# Mutating a minibinder against a DUF3127 protein

The starting design is a 65-residue, three-helix minibinder that rests mainly its first and third helices against the strands of its target, a DUF3127 domain-containing protein from unclassified Bacteroidales.

Target sequence: MEIIGKIVVVLPVQTGANKSGKAWSKQVYVLEETDARYPQKVVFELFGEQRIKDADLHIDEVVKLYFSIDGSEYNGKWYSKNNGFRVEKQ

Starting binder: GPSFSETMRRVLRKLKNPDKLTLADYRQMAALTERAARETDHPGDRNVFESLADVFERTIASLLQ

The predicted pose of the binder on its target:
Amino acid sequence: MEIIGKIVVVLPVQTGANKSGKAWSKQVYVLEETDARYPQKVVFELFGEQRIKDADLHIDEVVKLYFSIDGSEYNGKWYSKNNGFRVEKQ
Amino acid sequence: GPSFSETMRRVLRKLKNPDKLTLADYRQMAALTERAARETDHPGDRNVFESLADVFERTIASLLQ
């Protein structure tokens, strides 16, 4: 799925380690649509240190976000999340 | 009321060290965004605040593991 909008929130990078002790990073953002009759805000994340670094997203930048929607379960609760896999600065 | 962006700026400003977030930081962010979701009169903003609170709750659960 694709959306064009302005980055309005950049959360601090979250880090951790998986079961094998391998480090991981993710960063959560909020994007606000720029060219819609009824602009929506989308919460999305980038996973992986290199993806975060390559995207280099800052507040007020306008981007085209390519993302997939994924369901995840945690402590008996289901969450919908938007996984960014490509970002193009406009 | 304050805009979505101003609310989020206030939430993030309360962080002591944004380069190293603690469990307490995530609990505070979850509480503030949950309150913002209850107080806003914009259904779209409410949904976004709820989504952010869910992000913080998942992180809290992960850190307690």

The binder's F4, M8, V48 and L52 cover a hydrophobic patch formed by target V8, V9, V30 and V43. Binder P18 and L21 meet target P12 in a loop, while the far end of helix 3 reaches target Y74, K77 and Y79.

All structures and binding outcomes here are computed predictions, not measurements. Each step mutates the working design, the best so far, and its mutations are kept only if predicted binding improves.

## Step 1: D25E

Binder D25, in helix 2, has no lasting contact with the target. Is D25E predicted to bind more strongly or more weakly?

Much more weakly. E25 makes no steady contact either. Elsewhere, binder L12 loses target L11, while binder R58 gains a salt bridge to target E45. The contacts do not explain so large a drop.

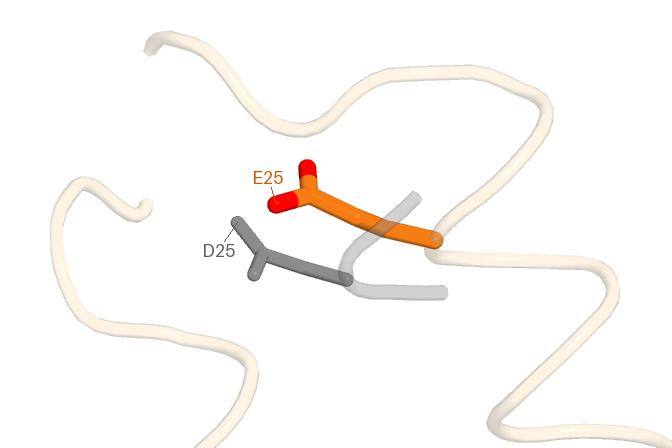
D25E has no target residue near enough to draw; close-ups show the old side chain in gray, the new in orange and target residues in blue. These views use one predicted model apiece and draw its polar contacts as dashes; some don't hold up in repeat predictions, and the text doesn't count them.

## Step 2: V11I + L12A + D54F

In helix 1, binder V11 has no steady partner and L12 touches target L11. In helix 3, D54 pairs with target K77 and lies against Y79. What is the expected outcome?

Probably greatly diminished binding. F54 meets target Y74 and Y79, but A12 loses contact and the binder shifts, taking F4 off target V9 and V30. The new aromatic contact may come at the valine patch's expense.

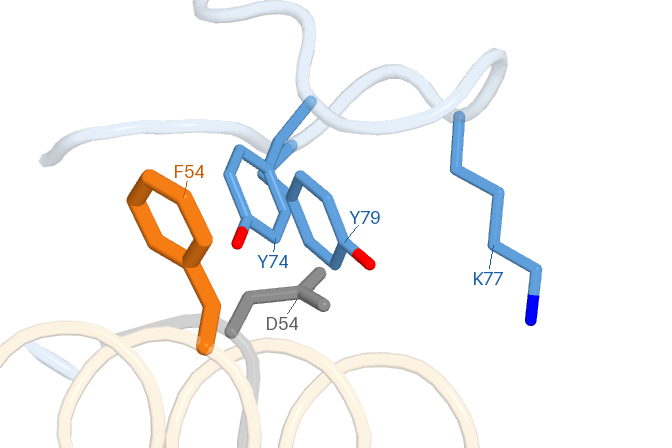
D54F beside target Y74, K77 and Y79.

## Step 3: F4V + V48Y + S51V

Binder F4 covers target V8, V9, V30 and K41, V48 shares the last two, and S51 grazes target V43. What would you expect from mutating all three?

Expect much weaker binding, with no reliable placement of the binder. Shrinking F4 may leave a hollow, and tyrosine may crowd position 48, but the effects cannot be separated.

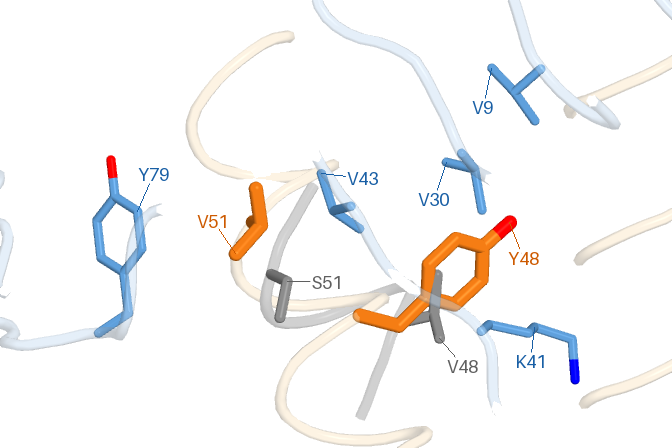
V48Y and S51V with target V9, V30, K41, V43 and Y79.

## Step 4: F4M + L15I + L52A

Binder F4 and L52 sit on the valine patch, and L15, in a loop, brushes target P12. Which word fits the predicted binding, stronger or weaker?

Weaker, by a wide margin. No dependable complex emerges. Losing both the phenyl ring and most of the side chain at 52 plausibly leaves the patch poorly covered.

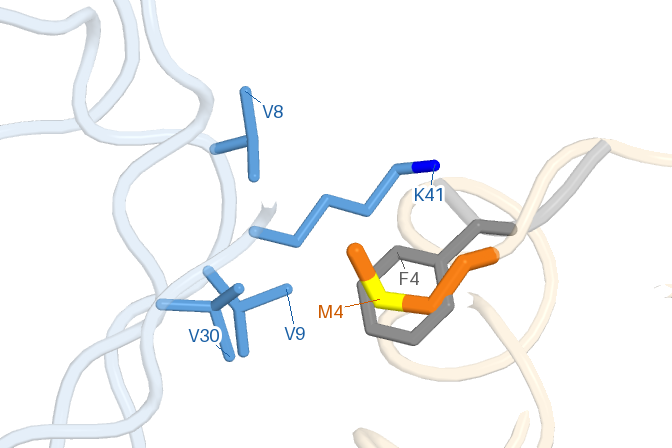
F4M among target V8, V9, V30 and K41.

## Step 5: L21V

Binder L21 leans on target P12 from a loop. What outcome is expected with valine?

Probably diminished binding. The shorter V21 no longer reaches the proline. Binder L15 moves onto target L11 and P12, but binder F4 and L52 both lose target V30, suggesting that the change unsettles the wider interface.

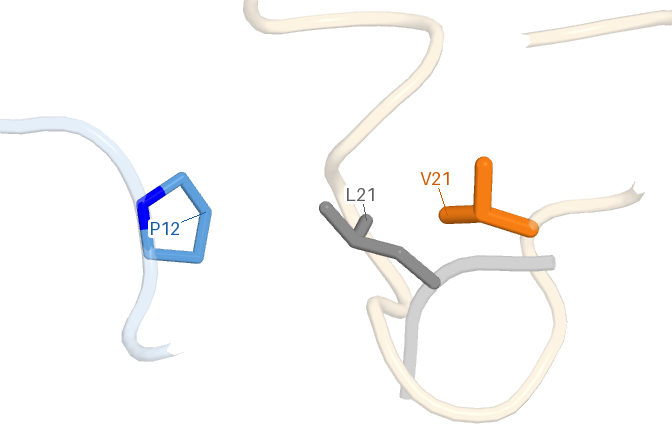
L21V next to target P12.

## Step 6: L12I + L52Q + S62T

Binder L12 touches target L11, L52 covers target V30 and V43, and S62 makes a backbone hydrogen bond with target Y74. What would you expect of this variant?

Much weaker binding is likely, and the binder's position becomes uncertain. A polar glutamine among the target's valines is a reasonable suspect, though it is not tested alone.

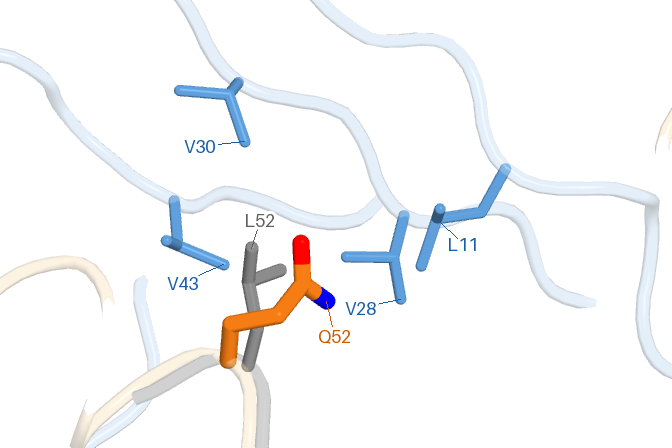
L52Q, overlaid on the earlier pose, with target L11, V28, V30 and V43.

## Step 7: R58K

Binder R58, in helix 3, rests on target Y79, close to the like charge of target K26. Does lysine make predicted binding stronger or weaker?

Weaker. K58 stays near that positive charge and loses the tyrosine. The binder also moves, drawing F4 away from target V9 and V30. In this setting, arginine's broad, flat end may help hold the helix in place.

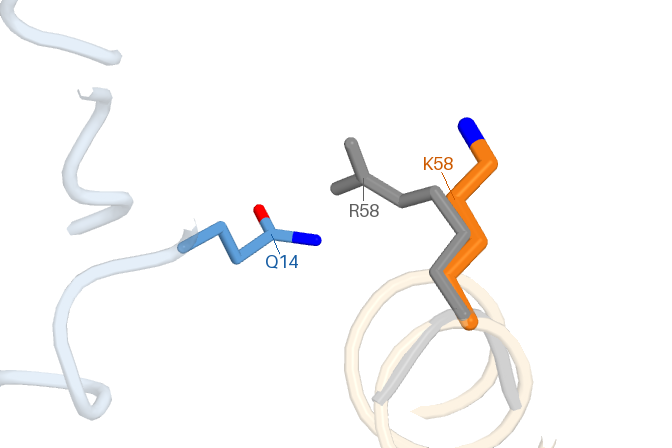
R58K near target Q14, with the old binder overlaid on the new pose.

## Step 8: P18L + A61M + S62F

Binder P18 touches target P12, while A61 and S62, late in helix 3, make backbone hydrogen bonds with target Y74. What is the expected effect?

Probably a large loss of binding. L18 keeps the proline contact and F62 finds target W24, but M61 only skims target Y74 and N75. Binder positions 61, 62 and 65 all lose their hydrogen bonds to Y74, perhaps because the added bulk displaces the helix end.

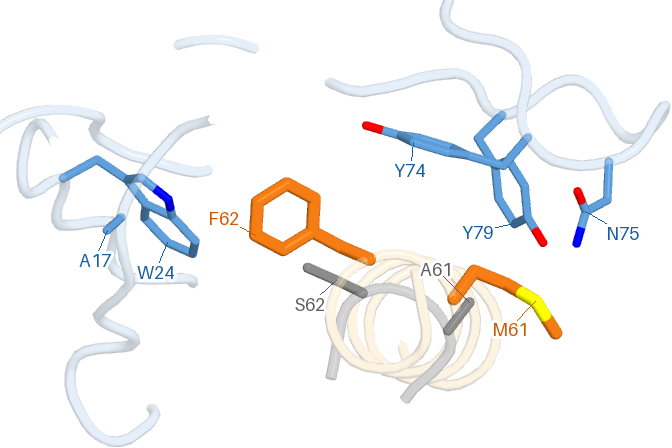
A61M and S62F with target A17, W24, Y74, N75 and Y79.

## Step 9: V48F + R58F + A61Y

Binder V48 contacts target V30 and K41, R58 contacts target Y79, and A61 contacts target Y74. What would you expect with aromatic rings at all three?

Expect far weaker binding. The modelled complex is too uncertain to read contacts from, though the rings may be too bulky for helix 3 to lie flat.

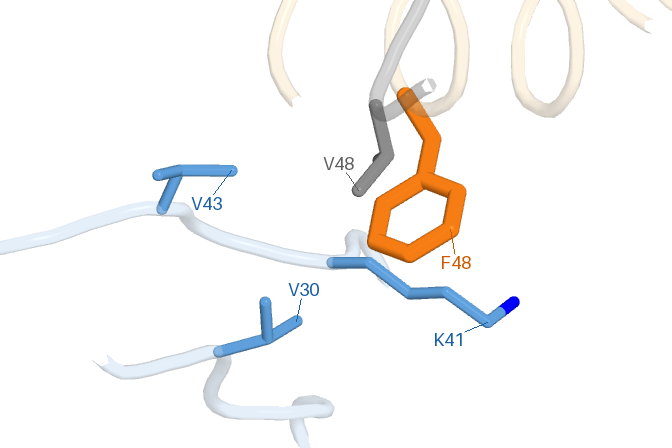
V48F beside target V30, K41 and V43.

## Step 10: D54F

Binder D54 forms a salt bridge with target K77 and touches Y79. With phenylalanine here and no other change, is the prediction stronger or weaker binding?

Much weaker. As in step 2, F54 reaches target Y74 and Y79 while the binder slides and F4 leaves target V9 and V30. Here the ring apparently cannot repay the lost salt bridge and disturbed packing.

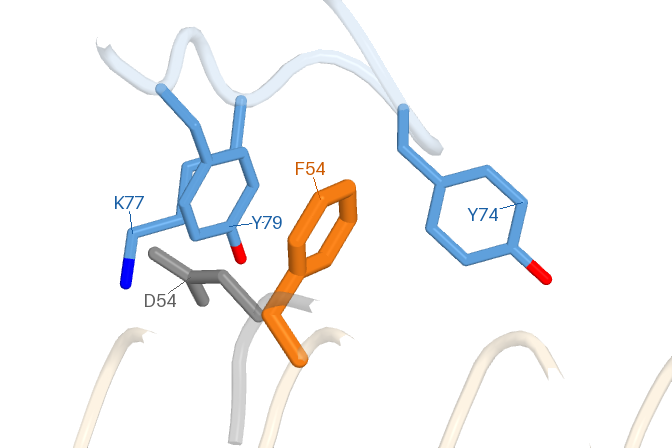
D54F with target Y74, K77 and Y79.

## Step 11: V48M + L52Y + R58D

Binder V48 and L52 share target V30, and R58 lies on target Y79 near K26. What binding outcome is expected?

Probably sharply diminished binding, with no trustworthy docked arrangement. Aspartate would remove the repulsion from target K26, but any benefit may be outweighed by crowding at 48 and 52 or by losing arginine's packing.

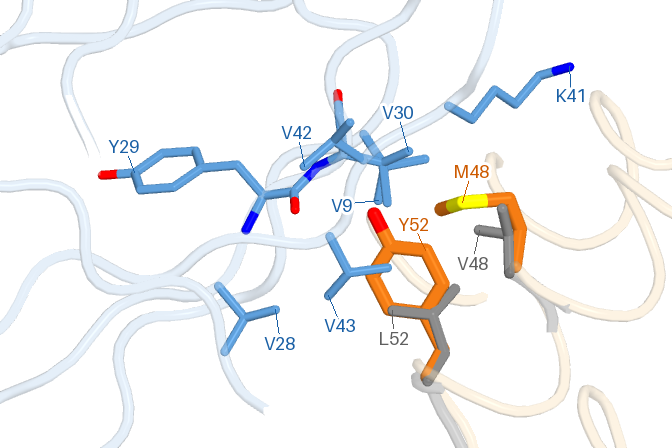
L52Y and V48M, overlaid on the earlier pose, with target residues including V28, V30, K41 and V43.

## Step 12: P18N + L21I + F56Y

Binder P18 and L21 both meet target P12, and F56, in helix 3, meets target L11. What would you expect after these mutations?

Much weaker binding, probably. N18 and I21 lose steady contact, and Y56 only grazes target L11. Binder F4 and L52 also leave target V30. The added polar groups may suit this nonpolar target loop poorly.

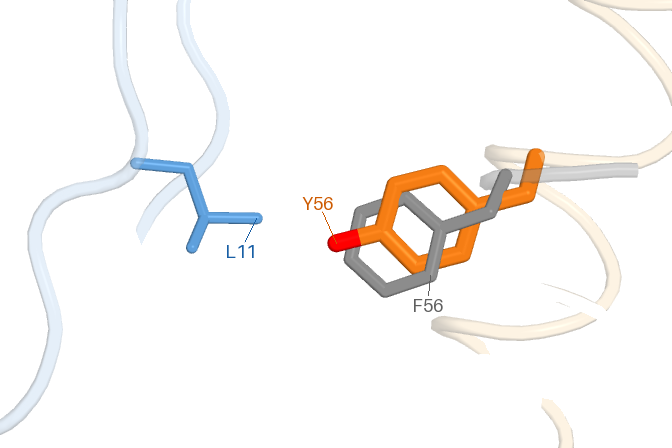
F56Y beside target L11.

## Step 13: V11I + L15I + D54F

Binder V11 has no steady partner, L15 brushes target P12, and D54 contacts target K77 and Y79. Is predicted binding stronger or weaker?

Stronger, and this becomes the working design. I15 settles on target P12, and F54 lies against target S72, Y74 and Y79. Binder R58 leaves target K26, hydrogen-bonds to S72 and rests on Y74, although binder A61 and Q65 lose their hydrogen bonds to that tyrosine.

Since D54F alone is unfavorable, one or both isoleucines appear to make the difference, perhaps by seating the binder so that the ring fits.

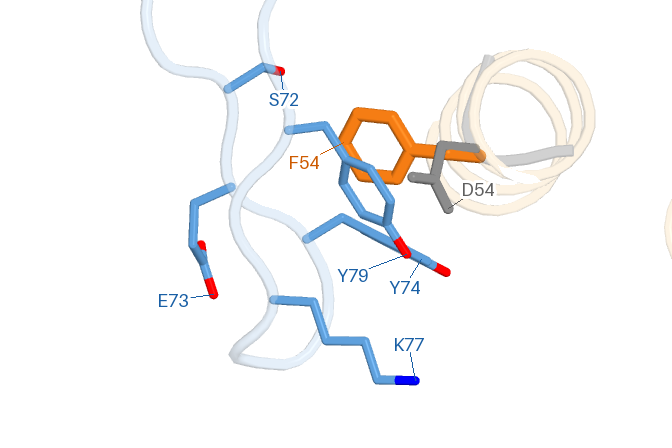
D54F among target S72, E73, Y74, K77 and Y79.

## Step 14: F4D + L21I + F56Y

In the new working design, F4 covers target V9, V30 and K41, L21 meets target P12, and F56 meets target L11. What is the expected outcome?

Probably greatly diminished binding, and the binder finds no convincing position. Burying aspartate against valines is likely costly, though the other two mutations also appear in the unfavorable step 12.

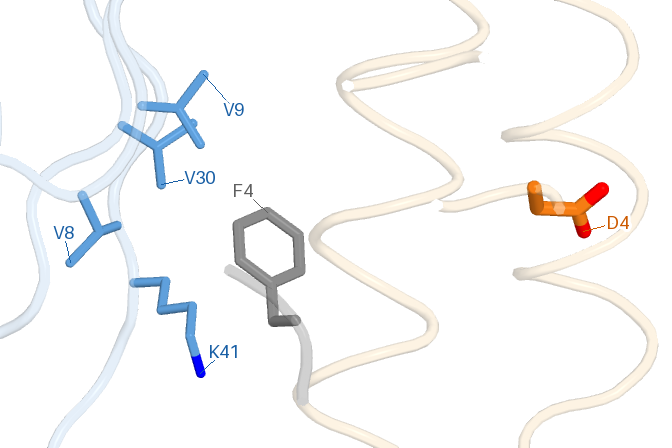
F4D, overlaid on the earlier pose, with target V8, V9, V30 and K41.

## Step 15: V48A

Binder V48, in helix 3, sits against target V30 and K41. What would you expect from alanine?

Expect stronger binding, probably, so V48A joins the working design. A48 keeps target K41 and gives up V30, while binder F4 regains target V8. A smaller side chain may let the neighboring ring settle better. This fits the poor predictions with tyrosine, phenylalanine and methionine at 48, although each comes with other mutations.

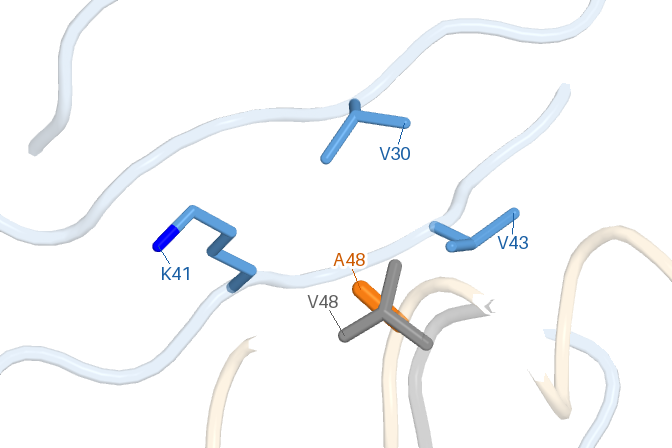
V48A with target V30, K41 and V43.

## Step 16: L21V + H42N + V55Y

Binder L21 touches target P12, loop residue H42 has no steady partner, and V55, in helix 3, grazes target V28. Stronger or weaker predicted binding?

Neither; it is about equal, and the working design stays. Y55 lies on target V28 and V43 and hydrogen-bonds to E45. Binder V21 keeps target P12 this time, but binder P18 loses it, and N42 remains unengaged. Gains and losses may cancel.

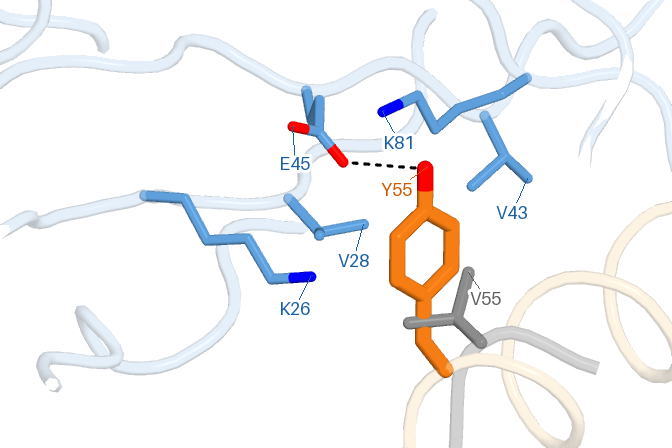
V55Y with target K26, V28, V43, E45 and K81.

## Step 17: V55Y + T59I + S62D

Along helix 3, V55 and T59 lightly touch target V28 and Q14 respectively, and S62 now has no steady contact. What outcome is expected?

Probably diminished binding. Y55 covers target V28 and V43 without the hydrogen bond to E45, I59 presses on target Q14, and D62 finds no partner. Binder I15 loses target P12, which may matter more than the added packing.

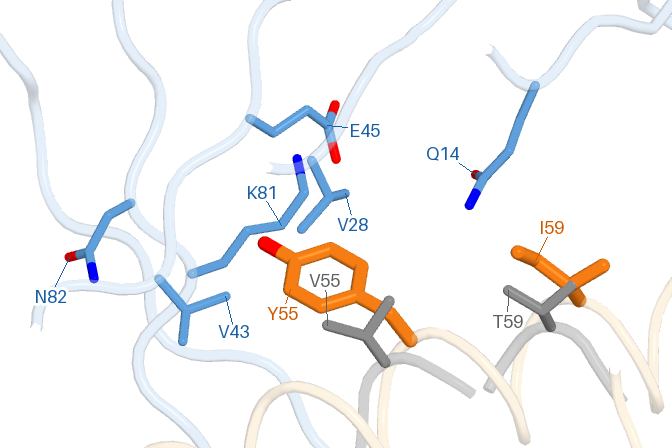
V55Y and T59I with target residues including Q14, V28, V43 and E45.

## Step 18: R58K

Binder R58 now hydrogen-bonds to target S72 and rests on Y74. What would you expect from lysine in this setting?

Expect roughly unchanged binding, so arginine stays. K58 loses the tyrosine contact but keeps the bond to target S72. That bond, absent in step 7, may explain why the same mutation is tolerated here.

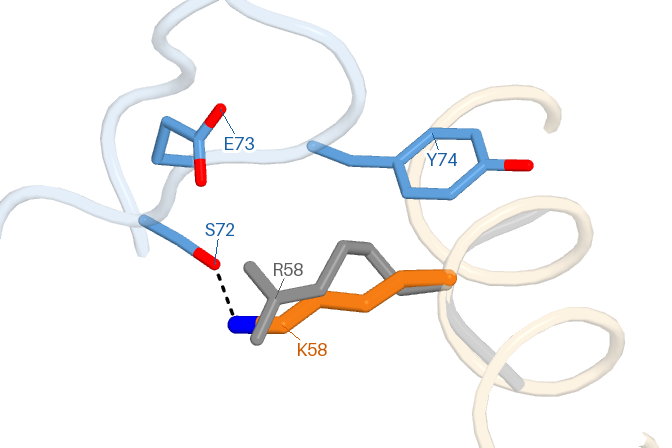
R58K beside target S72, E73 and Y74.

## Step 19: Y26K + F54I + R58Y

Binder Y26, in helix 2, touches target Q14. F54 spans target S72, E73, Y74 and Y79, and R58 engages target S72 and Y74. Is predicted binding stronger or weaker?

Much weaker. Binder K26 only skims target Q14, I54 keeps just target Y79, and Y58 touches target Y74 without bonding to S72. The thinner contact around the tyrosines is a likely cause, though no mutation is isolated.

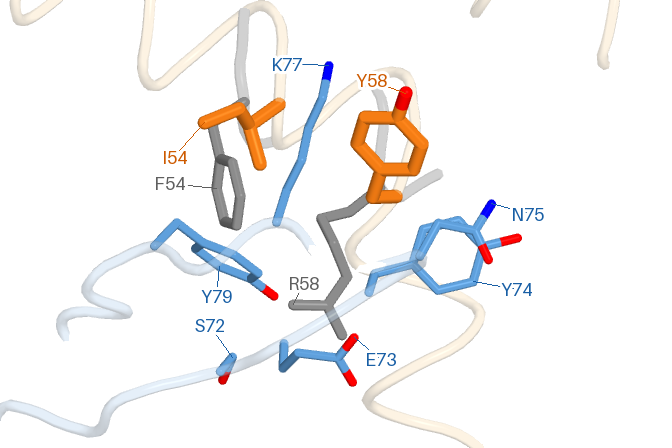
F54I and R58Y with target residues including S72, E73, Y74 and Y79.

## The final design

The best design overall carries V11I + L15I + V48A + D54F, from steps 13 and 15. It is predicted to bind better than the start, with a confidently modelled interface.

Final binder: GPSFSETMRRILRKIKNPDKLTLADYRQMAALTERAARETDHPGDRNAFESLAFVFERTIASLLQ

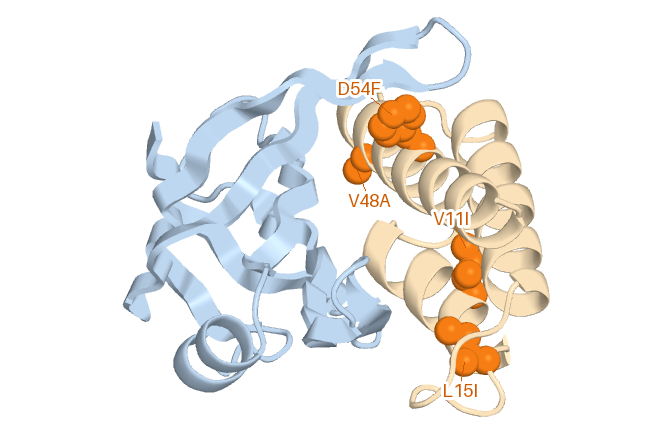
The final complex, with the target in pale blue, the binder in pale orange and the mutated side chains as orange spheres.

## What this target wants

Over the target's valine patch, the predictions favor hydrophobic binder residues F4 and L52, with a small alanine at 48. Binder M8 on target V9 and the salt bridge from binder D45 to target K41 complete this region, though neither is varied.

At target L11 and P12, they favor nonpolar cover from binder L12, I15, P18, L21 and F56. Around target S72, Y74 and Y79, they favor phenylalanine at binder position 54, so far only alongside I11 and I15, and a long hydrogen-bond donor, arginine or lysine, at 58.

They disfavor variants with small or polar residues at binder positions 4 and 52, bulk at 48, 61 and 62, or added polarity facing the target loop, although this evidence comes from combined mutations. A new contact tends not to improve predicted binding when it costs the binder its hold on the valine patch or the loop.